Engineer: The target is anaerobic dimethyl sulfoxide reductase chain B from Bacillota: MSKQVGFYYNQNYCIGCQACETACKVKNKLAPGIRWRIVDHFETKANGRQVDRYLSRACMHCEKPACVRVCPVKAFSKRPADGIVIQNHEKCVGCRACVYACPYKAIAFSQREIKASKCDLCLDNRQQGEAPACVRGCPLQVLQAGELNRMDKAGATGDCPGFSRNATGPAMRFAPEKRAGS

The starting minibinder is: MEEEELRELEKLVRKVKKKLREKGDKDPDERVRKTMKYFLKYLKKYYSPGFIKKAERMIKRLLKE

Predicted starting complex, target first:
Amino acid sequence: MSKQVGFYYNQNYCIGCQACETACKVKNKLAPGIRWRIVDHFETKANGRQVDRYLSRACMHCEKPACVRVCPVKAFSKRPADGIVIQNHEKCVGCRACVYACPYKAIAFSQREIKASKCDLCLDNRQQGEAPACVRGCPLQVLQAGELNRMDKAGATGDCPGFSRNATGPAMRFAPEKRAGS
Amino acid sequence: MEEEELRELEKLVRKVKKKLREKGDKDPDERVRKTMKYFLKYLKKYYSPGFIKKAERMIKRLLKE
């Protein structure tokens, strides 16, 4: 049984407010310009009408994480118990290999510290039985975190508009798209 | 430093409220209030009581608009 933890995102109801980004910034004390959770905005067509769409994304805590593979000082590791990818910030030497290798561009780089950083799925919150800051900070509750197998059993999908899976095996699931006029 | 963060928090409150209204949310002020109570709990860990009081007053003011 897979115990891989990841995010669930319901794009159908996201309003693009970026409160999830601010919750992440506040909880993690992120410096100006450092973003671990990012809300993308783009448009698609549905029944001849332009529709605003958003994608709230962060580290995908991949099954086969490129950041773990490429780090010369082994600062990243994938936890066996829950699959969360963590970084030992003290080991980072600032080479940027992980920044270039991540297919999701989920790794931030601080010019002041000369170090990489990324979402850790709020592991400290999880160890205390609390949800990630981005989940609790969403006013419409479109984000969740939990075991991927439970999300899959509930009908979650592996793709949504604006998101493409890569061979790294992203731990990300989505609500099925609601189609206008279906 | 704290003043800059208060300004950024104000921008967030205004943005959330605006976007909820644009989507026709049934009770935008209540959603904003609940979200900001969560943010304030985290901010209390890192910021002075004076900053927290300023943030609370700002939120109350914006919910009257």
């Amino acid at each position: 049984m897979s115990k891989q933890v990841g995010f669930y995102y319901n794009q159908n109801y996201c309003i693009g407010c970026q409160a999830c980004e601010t919750a992440c910034k506040v909880k993690n004390k992120l410096a100006p310009g450092i973003r671990w959770r990012i809300v993308d905005h783009f448009e698609t067509k549905a029944n001849g009408r332009q529709v605003d769409r958003y994608l709230s994304r962060a580290c995908m805590h991949c099954e086969k994480p490129a950041c773990v593979r490429v780090c010369p000082v082994k600062a990243f590791s994938k936890r066996p118990a829950d699959g969360i990818v963590i970084q030992n910030h003290e080991k980072c030497v600032g080479c940027r290999a992980c920044v270039y290798a991540c297919p999701y561009k989920a790794i931030a780089f601080s010019q002041r510290e000369i170090k990489a950083s990324k979402c850790d799925l709020c592991l400290d919150n999880r160890q205390q039985g609390e949800a990630p800051a981005c989940v609790r900070g969403c006013p419409l509750q479109v984000l969740q975190a939990g075991e991927l197998n439970r999300m899959d059993k509930a009908g979650a999908t592996g793709d949504c508009p604006g998101f493409s899976r890569n061979a790294t095996g992203p731990a990300m699931r989505f609500a099925p798209e609601k189609r206008a006029g279906s | 430093m704290e003043e800059e963060e208060l300004r950024e928090l104000e921008k967030l409150v205004r943005k959330v409220k605006k976007k909820l209204r644009e989507k026709g949310d049934k009770d935008p002020d209540e959603r904003v209030r609940k979200t900001m109570k969560y943010f304030l709990k985290y901010l209390k860990k890192y910021y002075s009581p004076g900053f927290i009081k300023k943030a609370e007053r700002m939120i109350k003011r914006l919910l009257k608009e």

Analyst: All structures and binding changes here are computed, not measured.

Engineer: What's the likely effect of the binder swaps Lys23→Gly/Thr35→Tyr/Leu43→Tyr/Tyr46→Asp?

Analyst: Likely a large loss, with no reliable placement on the target. Binder Thr35 lies against target Gly137, where tyrosine may not fit, though the other swaps also alter contacting residues.

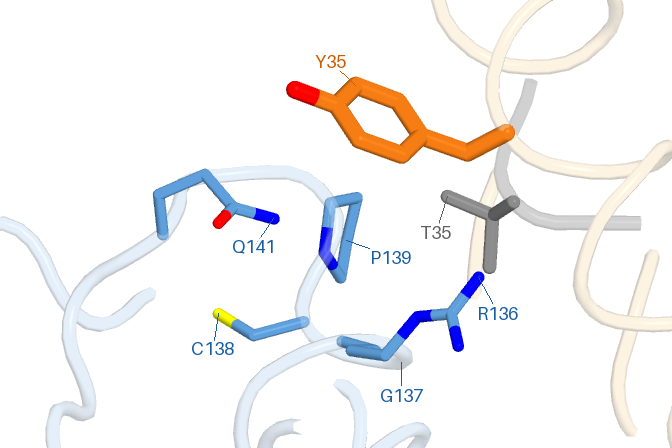
Thr35→Tyr overlaid on the earlier pose near target Gly137, with the old side chain gray, the new orange and target residues blue. Throughout, dashed lines are the polar contacts of just the one model drawn; some don't hold up in repeat predictions, and the text doesn't count them.

Engineer: Weaker or stronger: the binder with Lys19→Leu/Thr35→Glu/Tyr38→Trp?

Analyst: Much weaker, as predicted, and its position is uncertain. Leucine cannot make binder Lys19's hydrogen bond to the target's Ile15 backbone, and glutamate may put an unpartnered charge beside target Gly137.

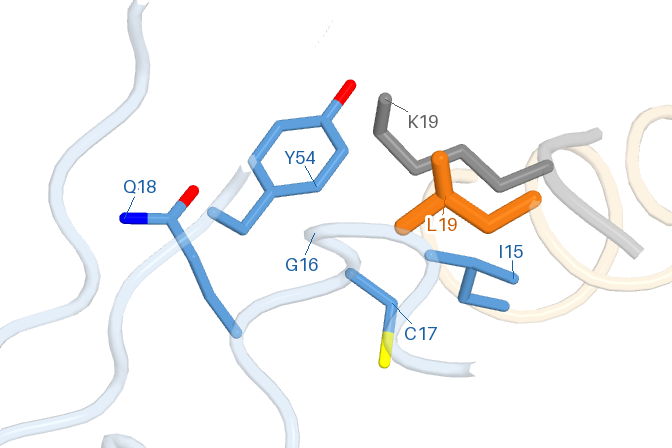
Lys19→Leu overlaid on the earlier pose near target Ile15, Gly16 and Cys17.

Engineer: Pick the word for Lys19→Arg/Leu20→Ala/Tyr46→Val: stronger or weaker?

Analyst: Weaker, by a wide predicted margin, with no dependable pose. Binder Leu20 covers the target's hydrophobic Ile15 and Leu140, which alanine is probably too short to do.

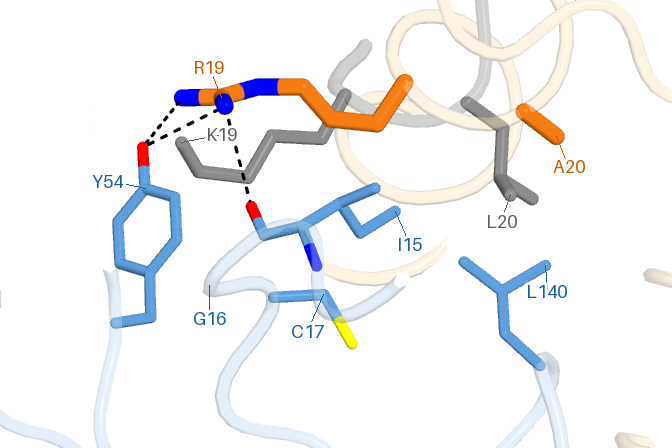
Lys19→Arg/Leu20→Ala with target Ile15 and Leu140.

Engineer: How does Lys15→Ile/Leu43→Thr/Tyr46→Gln change binding?

Analyst: It sharply erodes predicted binding, leaving the pose unresolved. Isoleucine cannot keep the hydrogen bond to target Gln18, and the other swaps disturb contacts with target Val26, Lys27 and Lys29.

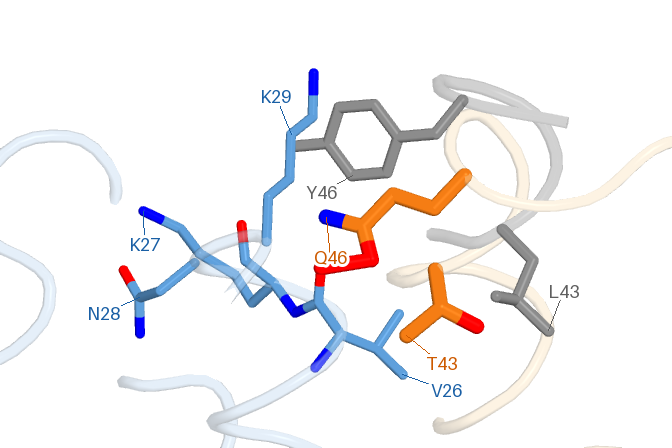
Tyr46→Gln/Leu43→Thr with target Val26, Lys27 and Lys29.

Engineer: What's the likely effect of Lys23→Arg/Phe39→Ile/Tyr46→Phe?

Analyst: Likely a gain, making this the best design so far. On the binder's second helix, Ile39 keeps target Thr22 and Ala23 and trades Ala19 and Gly137 for Val26, perhaps a better hydrophobic fit. Binder Arg23 still meets target Ile15, while Phe46 loses the hydrogen bond to target Lys27. Binder Glu5 gains a salt bridge to target Lys25, and binder Thr35 a hydrogen bond to target Gly137's backbone. The swaps share the credit.

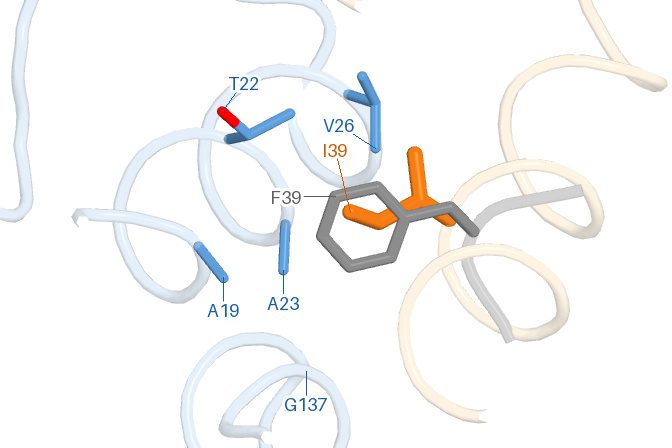
Phe39→Ile with target Thr22, Ala23 and Val26.

Engineer: Building on that, is Lys15→Arg/Val16→Gly/Tyr38→Asp weaker or stronger?

Analyst: Far weaker in the prediction, without a convincing pose. Glycine removes the side chain touching target Cys17 and Pro139 and may loosen the first helix. Aspartate removes the ring against target Ala133 and Arg136.

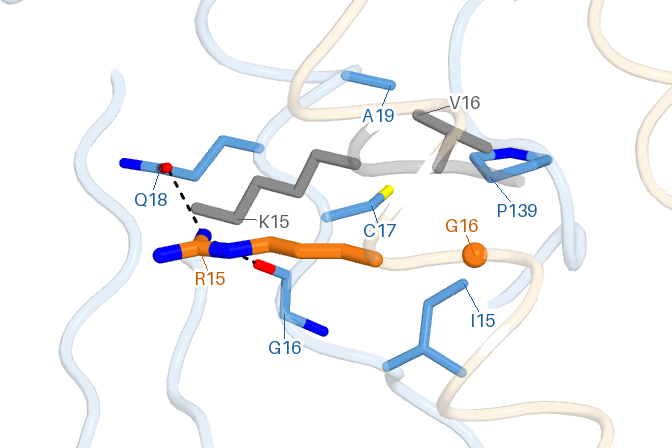
Lys15→Arg/Val16→Gly with target Cys17, Gln18 and Pro139.

Engineer: Which word fits Val16→Met/Lys34→Arg/Phe46→Tyr: stronger or weaker?

Analyst: Stronger, by prediction, so this becomes the best design so far. Binder Met16 keeps target Cys17 and Pro139, perhaps filling the space better. Binder Arg34 newly grazes target Pro139 and Gln141, and the restored Tyr46 stays against target Lys29. The contacts change too little to explain the gain.

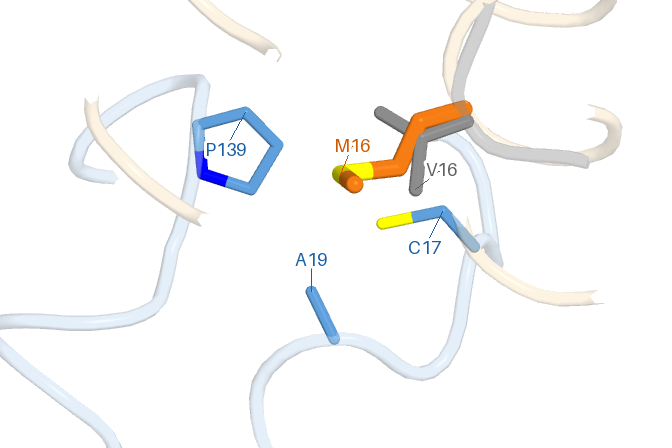
Val16→Met with target Cys17, Ala19 and Pro139.

Engineer: What does Leu20→Met/Ile39→His/Tyr46→Gln do to binding?

Analyst: It erodes predicted binding badly, and no trustworthy pose emerges. Polar histidine may suit target Ala23 and Val26 poorly, though the binder also loses its ring against target Lys29.

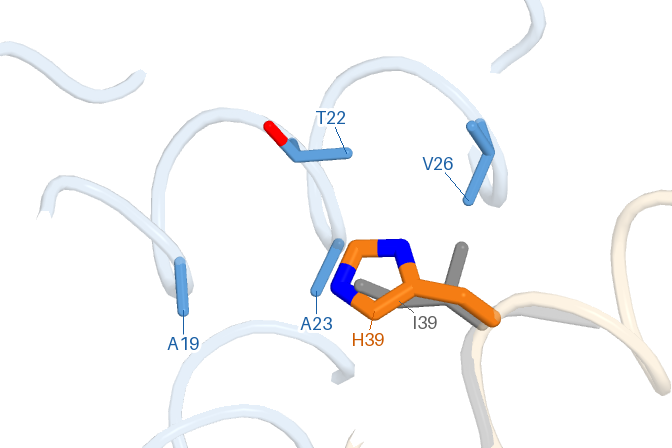
Ile39→His overlaid on the earlier pose near target Thr22, Ala23 and Val26.

Engineer: What should I expect from Leu12→Val/Leu20→Ala/Arg23→His/Tyr38→Asn?

Analyst: Likely a steep loss, with no clear docking position. All four side chains shrink, plausibly leaving gaps over target Ala19, Ile15, Leu140 and Arg136.

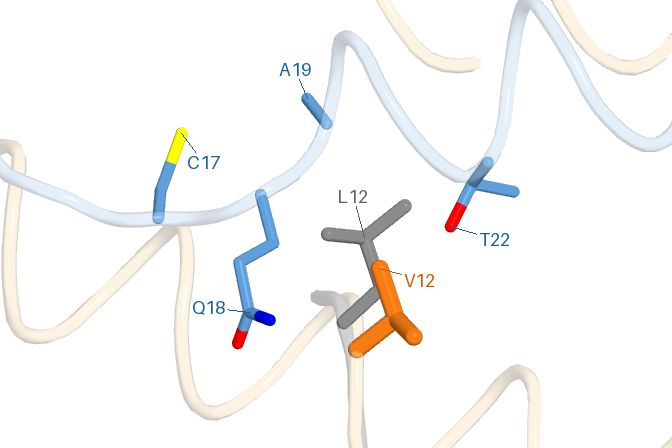
Leu12→Val overlaid on the earlier pose near target Ala19 and Thr22.

Engineer: Weaker or stronger with Lys15→Glu/Lys19→Ser/Tyr46→His?

Analyst: Much weaker, the model predicts. Binder Glu15 lets go of target Cys17 and Gln18. Binder Ser19 still touches target Ile15 but loses lysine's hydrogen bonds to that backbone and to target Tyr54. Binder His46 keeps target Lys29, suggesting the damage lies mainly in the first helix.

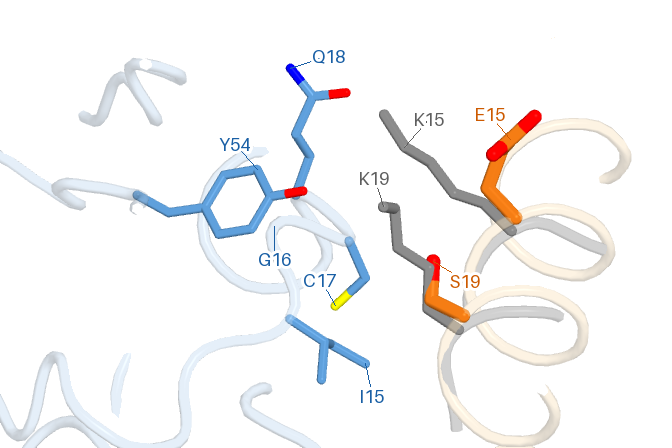
Lys19→Ser/Lys15→Glu with target Ile15, Cys17, Gln18 and Tyr54.

Engineer: Pick one for Lys19→Trp/Leu20→Val/Ile39→Gln: stronger or weaker?

Analyst: Predicted to be far weaker, with no settled pose. Tryptophan probably cannot reproduce lysine's hydrogen bonds, valine has less reach toward target Leu140, and glutamine brings polarity to target Val26.

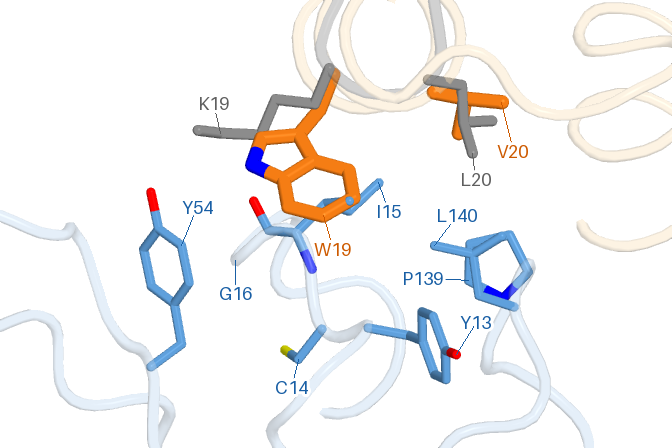
Lys19→Trp/Leu20→Val overlaid on the earlier pose near target Ile15, Tyr54 and Leu140.

Engineer: How does Leu12→Met/Arg23→Glu/Tyr38→Gln affect binding?

Analyst: It greatly erodes predicted binding, and placement is unreliable. Methionine looks conservative beside target Ala19 and Thr22, but the candidate also reverses a charge near target Leu140 and removes the ring against target Arg136.

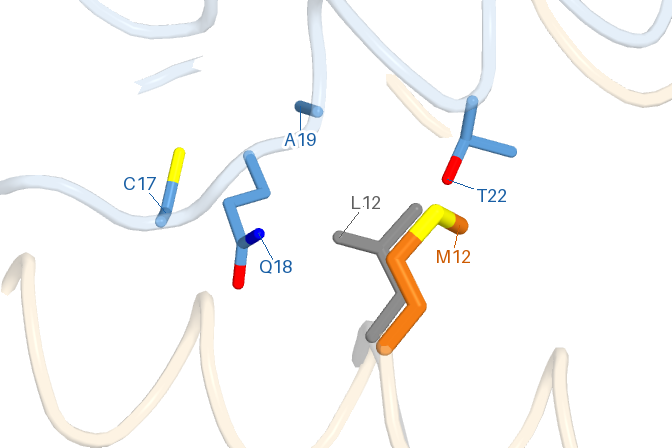
Leu12→Met overlaid on the earlier pose near target Ala19 and Thr22.

Engineer: What's the likely effect of Leu12→Ala/Leu20→Gln/Arg34→Tyr?

Analyst: Likely a large loss. The binder adopts a different pose, in which none of these residues holds a lasting target contact. The two leucines may have anchored the first helix.

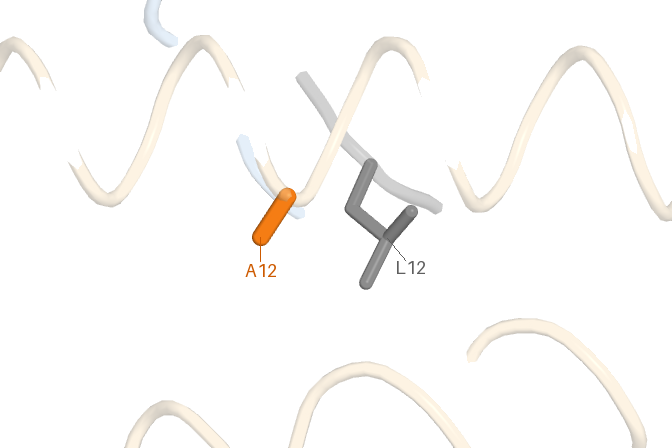
Leu12→Ala, with the old binder overlaid on the new pose and no target residue near enough to draw.

Engineer: Weaker or stronger: Glu5→Met/Lys15→Arg/Thr35→Ser/Leu43→Ala?

Analyst: Stronger in the model, and now the best design so far. Binder Met5 trades a salt bridge for nonpolar contact with target Lys25 and Val26, while binder Glu8 takes over that bridge. Binder Arg15 hydrogen-bonds to target Cys17's backbone instead of Gln18. Binder Ser35 keeps its bond to target Gly137 and meets Pro139, while binder Ala43 only brushes target Val26. No swap is isolated, but arginine at 15 now seems an unlikely sole cause of the earlier loss.

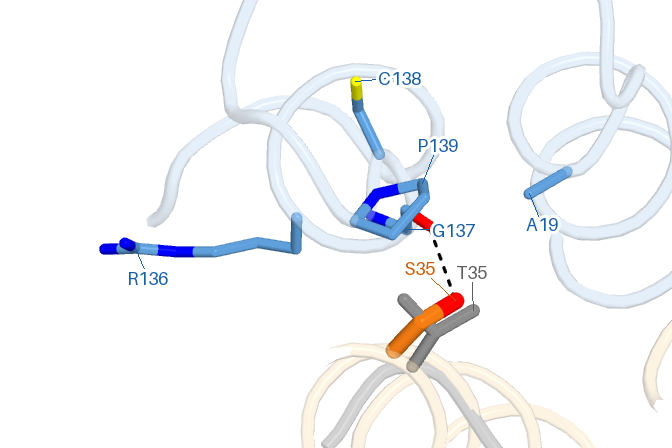
Thr35→Ser with target Gly137 and Pro139.

Engineer: On that design, is Lys11→Arg/Asp27→Asn/Pro28→Val/Tyr42→Asn stronger or weaker?

Analyst: Neither; predicted binding is about equal, so the swaps are not kept. The first three sit off the interface. Binder Asn42 keeps target Lys27 but loses Ala133, which binder Tyr38 picks up.

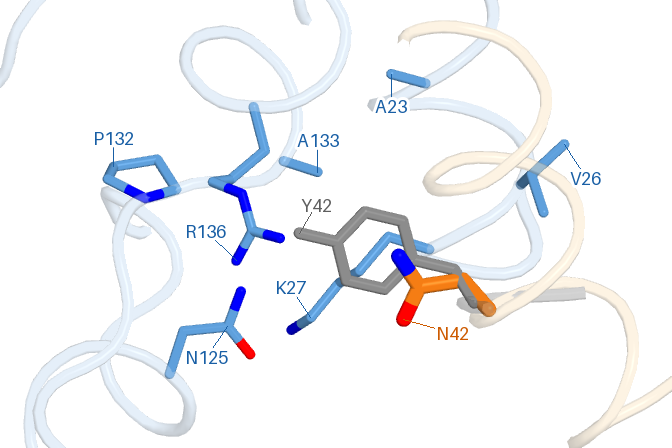
Tyr42→Asn with target Lys27 and Ala133.

Engineer: How does Glu4→Ala/Lys11→Arg/Tyr42→Asp change binding?

Analyst: It leaves predicted binding much as is, and isn't carried forward. Only position 42 touches the target, where aspartate trades Ala133 for a salt bridge to Arg136 without evident benefit.

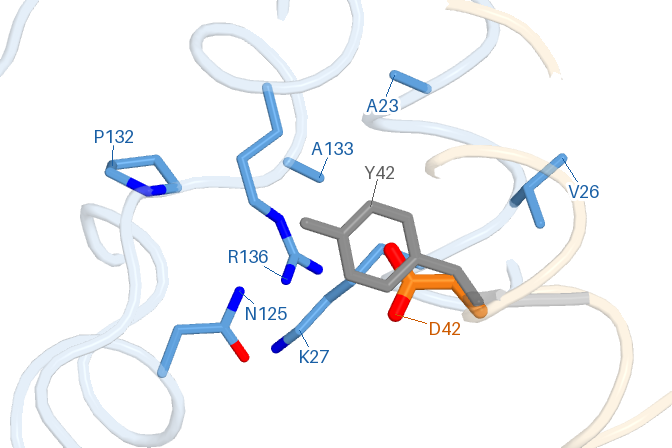
Tyr42→Asp with target Lys27, Ala133 and Arg136.

Engineer: What's the likely effect of Lys26→Pro/Tyr42→Asp/Leu63→Val?

Analyst: Likely no real change, so the best design so far stands. Binder positions 26 and 63 lie off the interface. Binder Asp42 touches target Lys27 without the salt bridge this time, so that bridge looks dispensable.

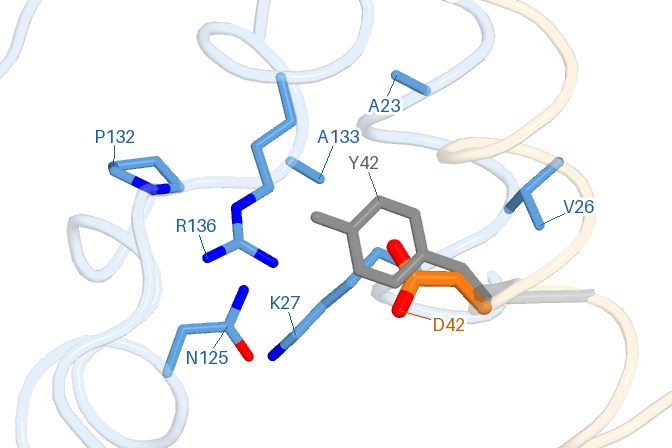
Tyr42→Asp with target Lys27 and Arg136.

Engineer: Weaker or stronger with Leu9→Arg/Arg15→Lys/Met16→Leu?

Analyst: Far weaker by prediction, with no credible pose. Lysine at 15 served earlier designs, so suspicion falls on the new charge near target Thr22, or on branched leucine fitting target Cys17, Ala19 and Pro139 less well than methionine.

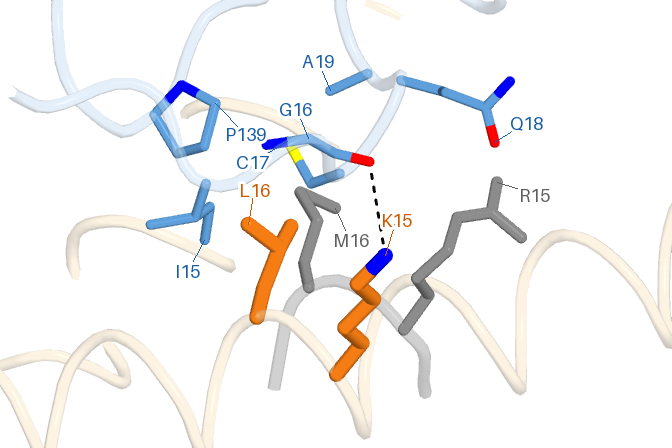
Met16→Leu/Arg15→Lys with target Cys17, Ala19 and Pro139.

Engineer: Which design is best overall?

Analyst: The one completed by Glu5→Met/Lys15→Arg/Thr35→Ser/Leu43→Ala, which also carries Met16, Arg23, Arg34 and Ile39. It has a confidently modelled interface and is predicted to bind far better than the start: MEEEMLRELEKLVRRMKKKLRERGDKDPDERVRRSMKYILKYAKKYYSPGFIKKAERMIKRLLKE

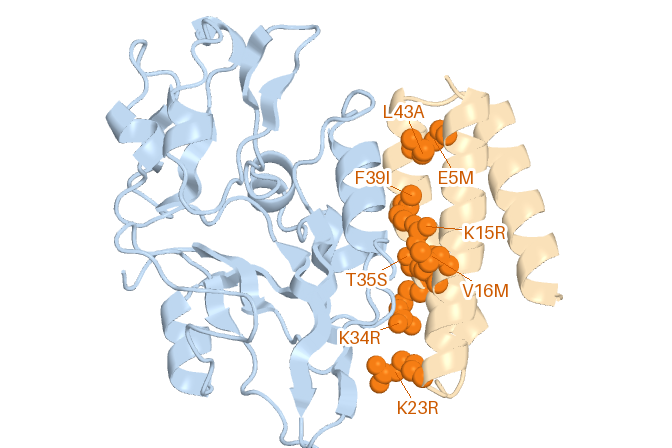
The final complex, with the target pale blue, the binder pale orange and side chains differing from the start as orange spheres.

Engineer: What does this target want from a binder?

Analyst: The predictions favor hydrophobic contact reinforced by hydrogen bonds to the target's backbone. On the binder's first helix, Leu12, Met16 and Leu20 cover the target's Ala19, Pro139, Ile15 and Leu140, with Met5 reaching its Val26. Long, basic side chains at binder positions 15, 19, 23 and 31 bond to the backbone of target Cys17, Ile15, Tyr13 and Pro139, respectively.

On the second helix, the predictions favor a small hydroxyl residue at 35 beside target Gly137, isoleucine at 39 against target Ala23 and Val26, and aromatic rings at 38 and 46 against target Arg136 and Lys29. Binder position 42 tolerates small polar residues.

Since the swaps come in groups, the cautions are inferences: avoid shrinking binder positions 12, 16 or 20, replacing Lys19, adding bulk at 35, or putting polar groups at 20 or 39.